# Designing a minibinder for a gamma-glutamylcyclotransferase family protein

The target is a gamma-glutamylcyclotransferase family protein from Gammaproteobacteria.

Target sequence: MAGFLLSGVSIDGAGAVRVFVYGTLRKGQANHGQLRSAEFLGRHRTEPEFRMLDLGPYPGVARGGRTAITGEVYAINQTILVRLDRLEDYPQTYDRERLATPWGPAFIYLYRWPTLDSPTVASGDWPSHRARRS

Starting binder sequence: MPSIDELVEEFRALVEAGAEEQRIVQQAFHIERELWVRRVSSEEAERVKEEIIQILREAGGEAEKYIDLLRKIFERAIRAIRRREAQ

Backbone model:
Amino acid sequence: MAGFLLSGVSIDGAGAVRVFVYGTLRKGQANHGQLRSAEFLGRHRTEPEFRMLDLGPYPGVARGGRTAITGEVYAINQTILVRLDRLEDYPQTYDRERLATPWGPAFIYLYRWPTLDSPTVASGDWPSHRARRS
Amino acid sequence: MPSIDELVEEFRALVEAGAEEQRIVQQAFHIERELWVRRVSSEEAERVKEEIIQILREAGGEAEKYIDLLRKIFERAIRAIRRREAQ
């Protein structure tokens, strides 16, 4: 990747990180307000290497499967990250990993407890799935 | 389709048998989802939460390590249920 300075200035501020959100944090969803002050970077669809699970009022994503996940990428500060970690009950209910995005690596929250019985969301798009489920 | 009570008894059996963490926690999340999907009242969901916690306390020992996690899980579920009831 061209364009880094010897780091500091080309990094988006000390402590800035990116997050990929695919569920209740997306625009129009119940928890989006947690990202009110975050910078929206764009929509993104991952490689088809995941499973999206319908956990009831919210989704989970786990590795293993052939679903591409549709989501949104935000630049956030550490204060927002702490709040998201609390919202996701990190690291107990969800863990987080880095995911490549067009804006650089971003955290994705991955659900730790998938079962074979969990209904899948084959589209990989939670808001569309939730709307049809009504 | 098993009743909520039957799912709780499956949870009890897993705990009493000393099943792997993955199985115990997965069963708790399965119960949580079913409370939502079946539109169980928040009052009934509270009773289920307390029974889950009591099962862990009665088993003691290693089982007690799940109490904080599972309490949080069910409290989150109950908050979601209450929000739906208020609509």

Every structure and outcome here is a computed prediction, and none comes from measurement.

## Along binder helices 2 and 4

Does Glu21Leu + Trp36Arg + Leu69Met + Arg76Trp in the binder damage binding? It does: predicted binding suffers greatly against the template, meaning the best design so far, here the starting one. In the template, these positions rest against target Trp113, Gly56 and Pro57, Gln92, and Tyr58, respectively. The new design cannot be placed reliably on the target, so the loss cannot be traced to any one replacement.

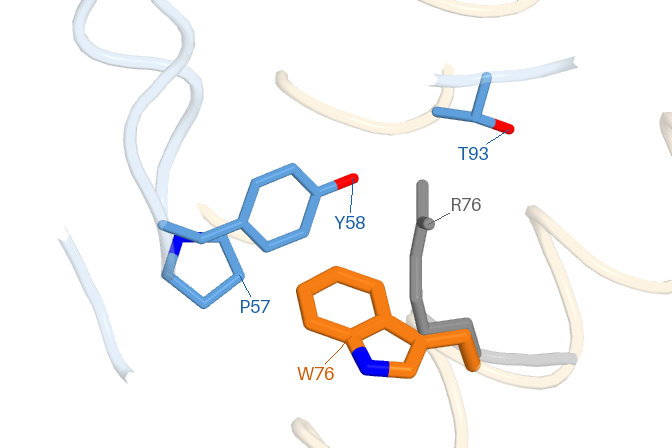
Arg76Trp laid onto the template's pose near target Pro57, Tyr58 and Thr93, with the old side chain gray, the new one orange and target residues blue. Throughout, dashed lines are the polar contacts of just the one model drawn; some don't hold up in repeat predictions, and the text doesn't count them.

Is Glu21Lys + Gln26Tyr at least as good as the template? No, its predicted binding falls far short, with no dependable pose. Both original residues lie against target Trp113, and binder Gln26 also hydrogen-bonds to the backbone of target Pro114. A bulky ring may be unable to keep that bond, though the charge reversal at 21 could also matter.

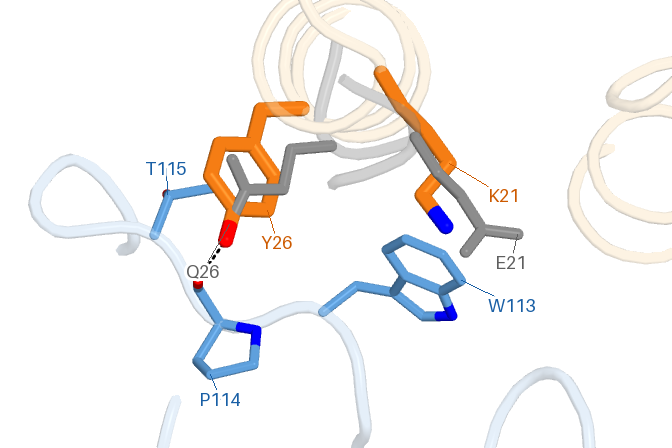
Gln26Tyr + Glu21Lys beside target Trp113, Pro114 and Thr115.

With Ala80Asp, is binding tightened or loosened? Greatly loosened, by the prediction. Binder Ala80 sits against target Pro57, whereas the new design has no clear placement. Pressing a carboxylate against a nonpolar ring probably strips away its water with little in return.

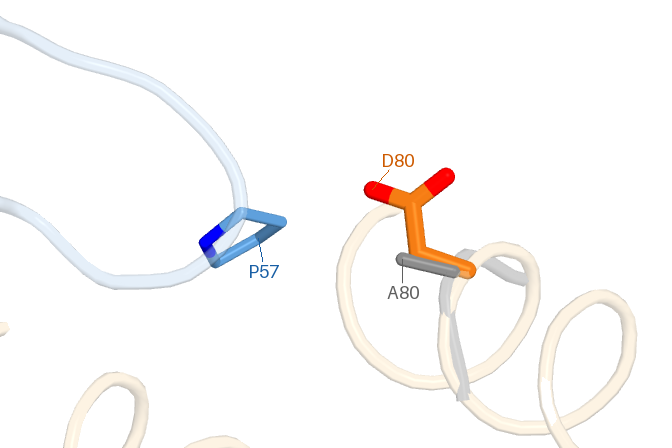
Ala80Asp laid onto the template's pose beside target Pro57.

Does Glu21Ser + Val25Lys + Glu32Gln + Lys72Glu make a better binder? No, a far worse one is predicted, and its pose is uncertain. In the template, Glu21 and Val25 meet target Trp113, Glu32 hydrogen-bonds to target Tyr58, and Lys72 forms a salt bridge with target Asp89. An acid facing that aspartate is one plausible cost, and a charge replacing the nonpolar valine is another.

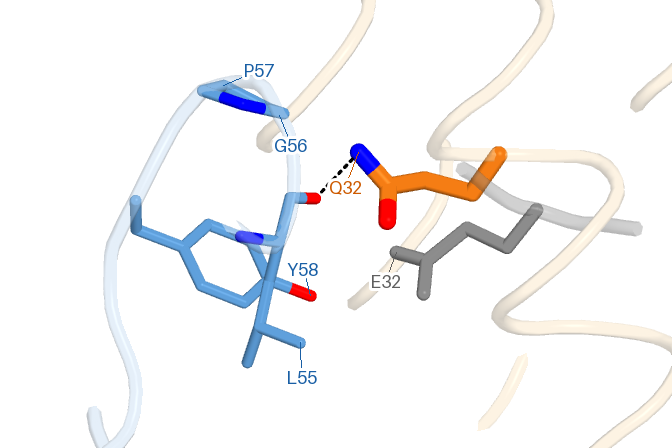
Glu32Gln with target Leu55, Gly56, Pro57 and Tyr58.

Can Glu21Leu + Arg33Leu out-bind the template? No, it is predicted to fall far behind. Binder Arg33 hydrogen-bonds to the backbone of target Asp54 and lies along target Leu55 and Pro119. A leucine side chain cannot make that bond, but without a trustworthy pose, and with 21 also changed, the cause stays open.

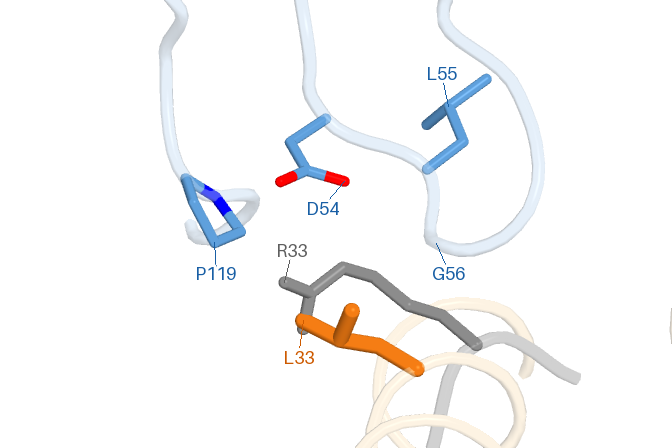
Arg33Leu with target Asp54, Leu55, Gly56 and Pro119.

Is it true that Leu69Gln binds less well than the template? No, it is predicted to bind better, and it becomes the template. Both side chains lean on target Gln92, so the contacts do not explain the gain. An amide may simply suit this polar neighbor better.

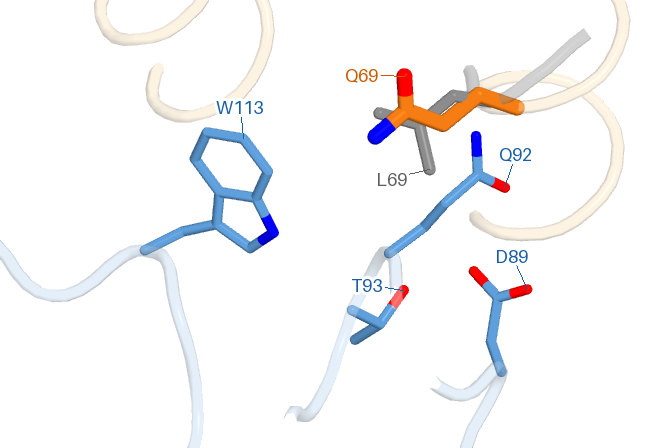
Leu69Gln among target Asp89, Gln92, Thr93 and Trp113.

## The target loops at Asp54 and Asp89

Does Arg33Tyr + Lys72Arg harm binding? It doesn't; predicted binding improves, and both replacements carry forward. Binder Tyr33 gives up the backbone hydrogen bond but spreads across target Asp54, Leu55, Gly56 and Pro119, while binder Trp36 gains a hydrogen bond to that glycine's backbone. Binder Arg72 keeps the salt bridge to target Asp89 and adds packing there, though the bond to target Gln92 goes. Either replacement could supply the benefit.

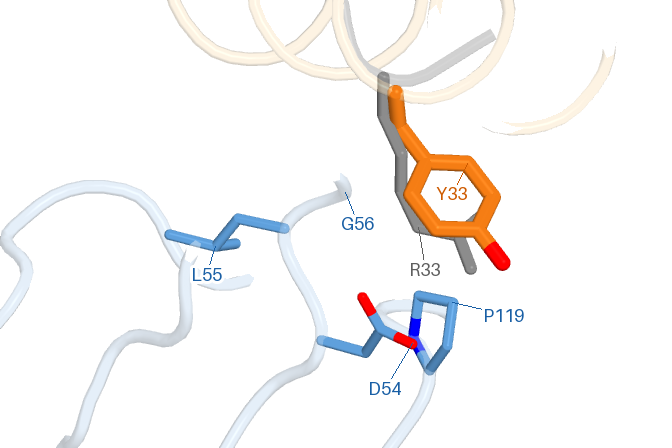
Arg33Tyr with target Asp54, Leu55, Gly56 and Pro119.

## Around target Tyr58, Tyr111 and Trp113

Does Phe29Met + Tyr66Arg reach the standard of this template? No, its predicted binding is weaker. Binder Phe29 spans target Thr93, Tyr111 and Trp113, while methionine reaches only Tyr111. Position 66 makes no lasting target contact in either form, so lost packing is the visible suspect, although an effect within the binder remains possible.

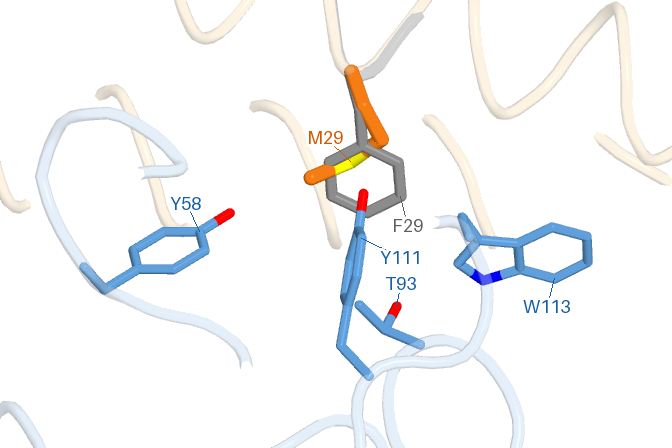
Phe29Met among target Tyr58, Thr93, Tyr111 and Trp113.

Does Phe29Ile + Glu32Met + Arg76Tyr tighten or loosen the grip? It loosens it sharply in the model. Binder Ile29 retains only target Tyr111, and Met32 lies against target Leu55 and Tyr58 without glutamate's hydrogen bond. Binder Tyr76 hydrogen-bonds to target Asn31 but forfeits arginine's salt bridge with target Glu88. New contacts apparently need not repay the ones they displace.

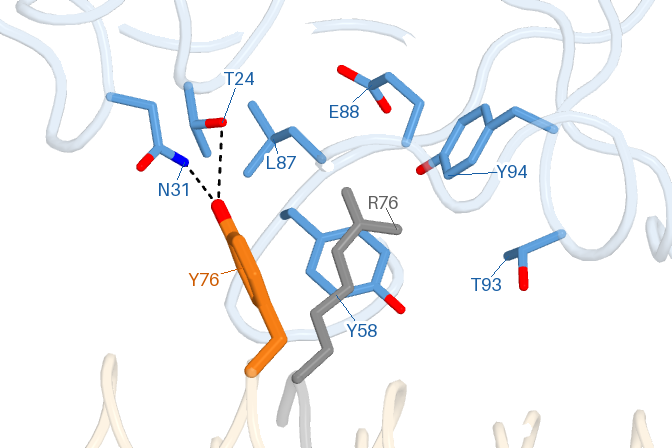
Arg76Tyr near target Asn31, Tyr58, Leu87 and Glu88.

Is the binder better for Arg76Ile + Arg83Val? No, it is predicted to be much worse. Binder Ile76 only grazes target Tyr58 and cannot pair with target Glu88, and Val83 loses touch with target Ala30. Binder Arg72 also stops packing against target Asp89. These short, branched side chains seem to lack the reach needed here.

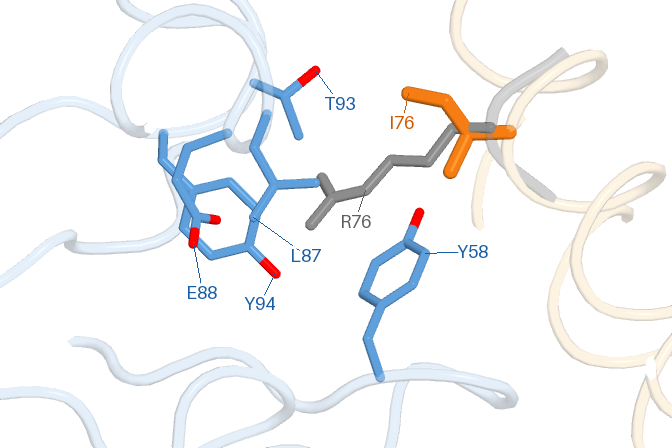
Arg76Ile near target Tyr58, Leu87 and Glu88.

Can Glu21Thr + Phe29Arg + Arg76Tyr beat the template? No, predicted binding is far poorer, and no reliable complex emerges. The design puts a charge where phenylalanine meets target Tyr111 and Trp113, and again removes the partner of target Glu88. Either could hurt, as could the shorter residue at 21.

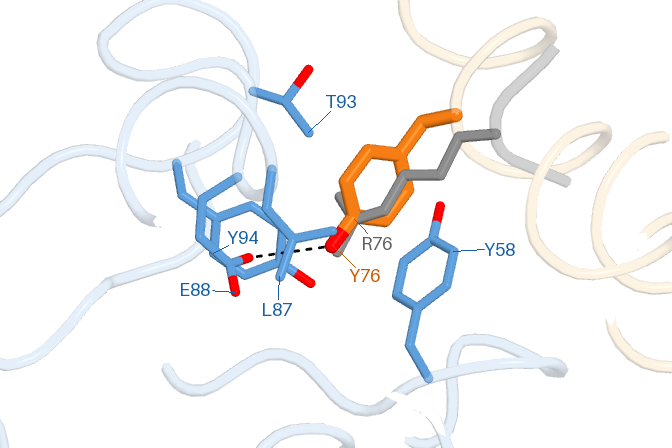
Arg76Tyr with target Tyr58, Leu87, Glu88, Thr93 and Tyr94.

Is it true that Val25Ile + Gln26Trp + Arg72Asn + Ile73Thr binds less well than the template? Yes, far less well in the prediction. Template residues Val25 and Gln26 cover target Trp113, Arg72 pairs with target Asp89, and Ile73 brushes target Thr93. Crowding at the tryptophan or the missing charge pair could be responsible, but the new pose is too uncertain to tell.

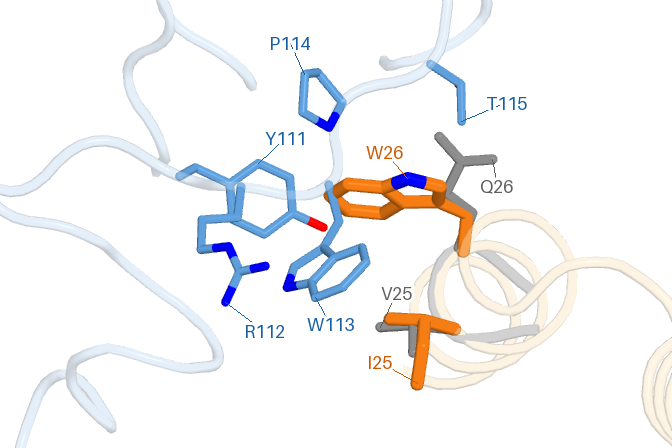
Gln26Trp + Val25Ile laid onto the template's pose near target Trp113, Pro114 and Thr115.

Does Glu21Trp + Phe29Tyr damage binding? It does, and the predicted loss is large. Binder Trp21 fails to keep glutamate's contact with target Trp113. Binder Tyr29 preserves the ring's packing and even adds a hydrogen bond to target Thr93, so the contacts hardly account for so big a drop.

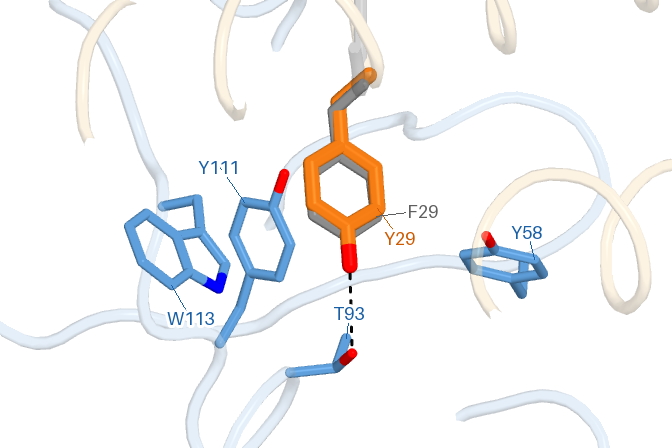
Phe29Tyr among target Tyr58, Thr93, Tyr111 and Trp113.

## The target loop at Pro57

Does Glu21Gln + Glu32Met + Arg83Gln clear the bar set by the template? Yes, it surpasses it in predicted binding and takes its place. Binder Met32 trades the hydrogen bond to target Tyr58 for packing across target Leu55, Pro57 and Tyr58, a patch that plausibly prefers a nonpolar partner. Binder Gln21 stays on target Trp113, and Gln83 just skims target Ala30. Meanwhile binder Phe29 exchanges target Trp113 for Tyr58, and binder Arg76 bonds to the backbone of target Leu87. The gain belongs to the set as a whole.

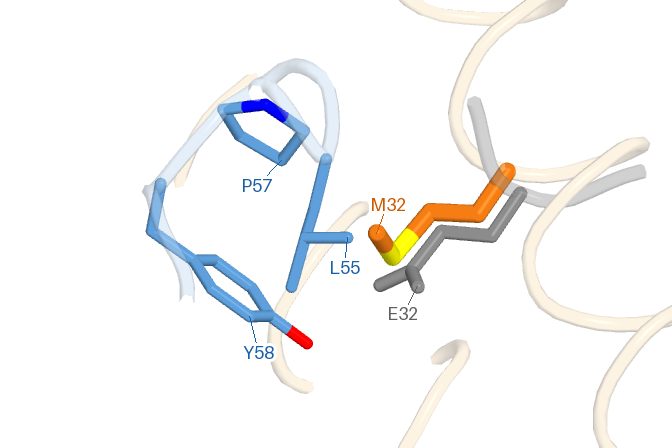
Glu32Met beside target Leu55, Pro57 and Tyr58.

With Gln21Arg + Gln22Ser + Met32Val + Val37Lys, is binding tighter or looser? Tighter, by the look of the model, and this design becomes the template. Binder Arg21 and Ser22 both keep contact with target Trp113, and the arginine adds a hydrogen bond to target Gln92 despite the like charge of nearby target Arg112. Binder Val32 touches only target Pro57, and Lys37 scarcely reaches target Asp54. Binder Gln69 gains a bond to target Thr93, while Arg76 loses its bond to target Leu87. The new polar links may outweigh the losses, but no replacement is tested alone.

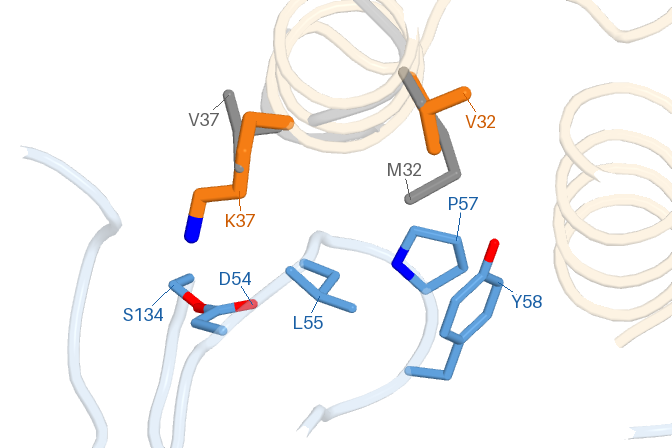
Met32Val + Val37Lys near target Asp54, Leu55, Pro57 and Tyr58.

## The target-facing side of binder helix 2

Does Phe29Met + Tyr33Arg improve the binder? No, predicted binding is about the same, and the template stays. Binder Met29 holds target Leu55, Tyr58 and Tyr111 but releases target Thr93, which binder Ile73 picks up. Binder Arg33 makes a salt bridge and a backbone hydrogen bond with target Asp54, yet approaches the positive target Arg133. Gains and losses may roughly cancel.

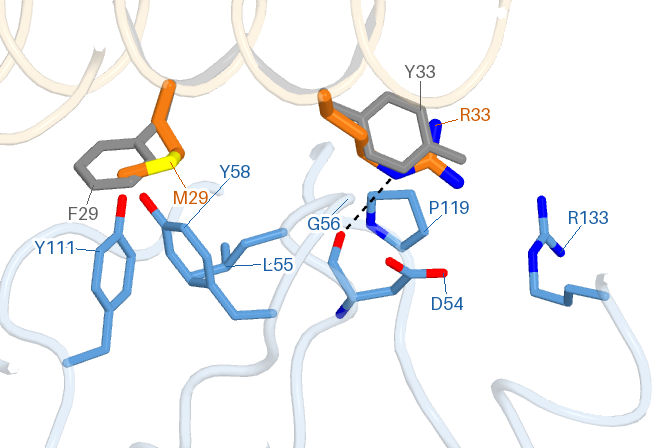
Tyr33Arg + Phe29Met with target Asp54, Leu55, Tyr58, Tyr111 and Arg133.

Can Gln26Met + Phe29His out-bind the template? No, it trails far behind in the prediction. Binder Met26 touches target Pro114 but loses the backbone bond there, along with packing on target Trp113 and Thr115. Binder His29 hydrogen-bonds to target Tyr111 but leaves target Leu55 and Thr93, and binder Gln69 loses its bonds to target Gln92 and Thr93. The smaller, more polar ring and the missing amide may both contribute.

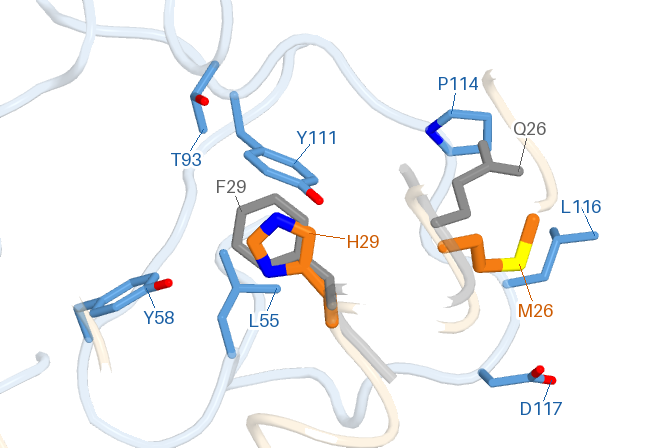
Phe29His + Gln26Met with target Leu55, Tyr58, Thr93, Tyr111 and Pro114.

Is it true that Ser22Pro + Phe29Met + Tyr33Arg no longer matches the template? No, it is predicted to bind about as well, though the template is kept. Binder Pro22 rests on target Trp113 as serine does, perhaps because proline is often tolerated near the start of a helix. Binder Met29 again cedes target Thr93 to binder Ile73, and Arg33 again pairs with target Asp54.

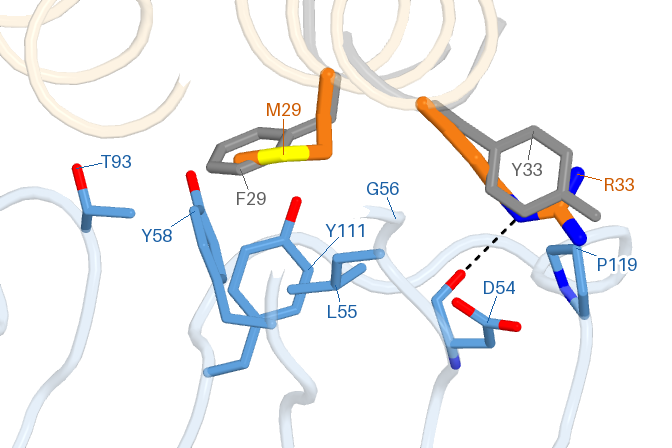
Tyr33Arg + Phe29Met with target Asp54, Tyr58, Thr93, Tyr111 and Pro119.

## The whole interface

The best design overall differs from the start by Glu21Arg + Gln22Ser + Glu32Val + Arg33Tyr + Val37Lys + Leu69Gln + Lys72Arg + Arg83Gln. Its predicted binding is far better, and its interface is modelled with confidence.

Final binder sequence: MPSIDELVEEFRALVEAGAERSRIVQQAFHIVYELWKRRVSSEEAERVKEEIIQILREAGGEAEKYIDQLRRIFERAIRAIRQREAQ

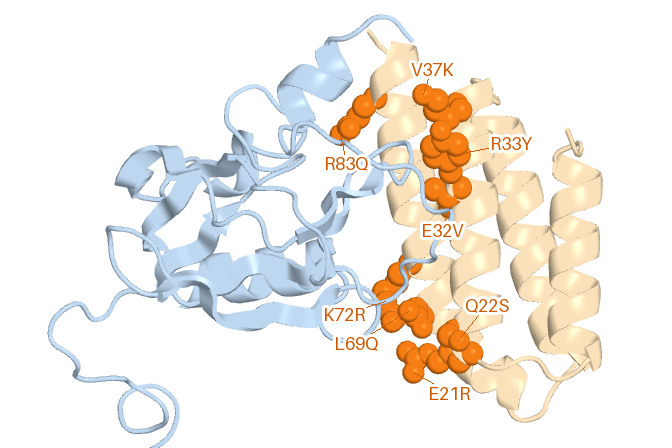
The final complex, with the target pale blue, the binder pale orange and side chains that differ from the start as orange spheres.

What does this target want from a binder? On helix 2, the predictions favor Arg21, a small residue at 22, Val25 and Gln26 around target Trp113, with the glutamine bonding to the backbone of target Pro114. They favor phenylalanine at 29 against target Tyr58 and Tyr111, nonpolar valine or methionine at 32, and Tyr33 and Trp36 over the target stretch from Asp54 to Pro57. Methionine at 29 paired with arginine at 33 serves about equally well.

On helix 4, they favor glutamine at 69 by target Gln92, arginines at 72 and 76 for target Asp89 and Glu88, and alanine at 80 against target Pro57.

The clearest thing to avoid is aspartate at 80. The predictions also discourage replacing binder Gln26, removing the positive charge at 72 or 76, and putting isoleucine, arginine, histidine or tyrosine at 29, although these warnings all come from designs with several replacements at once.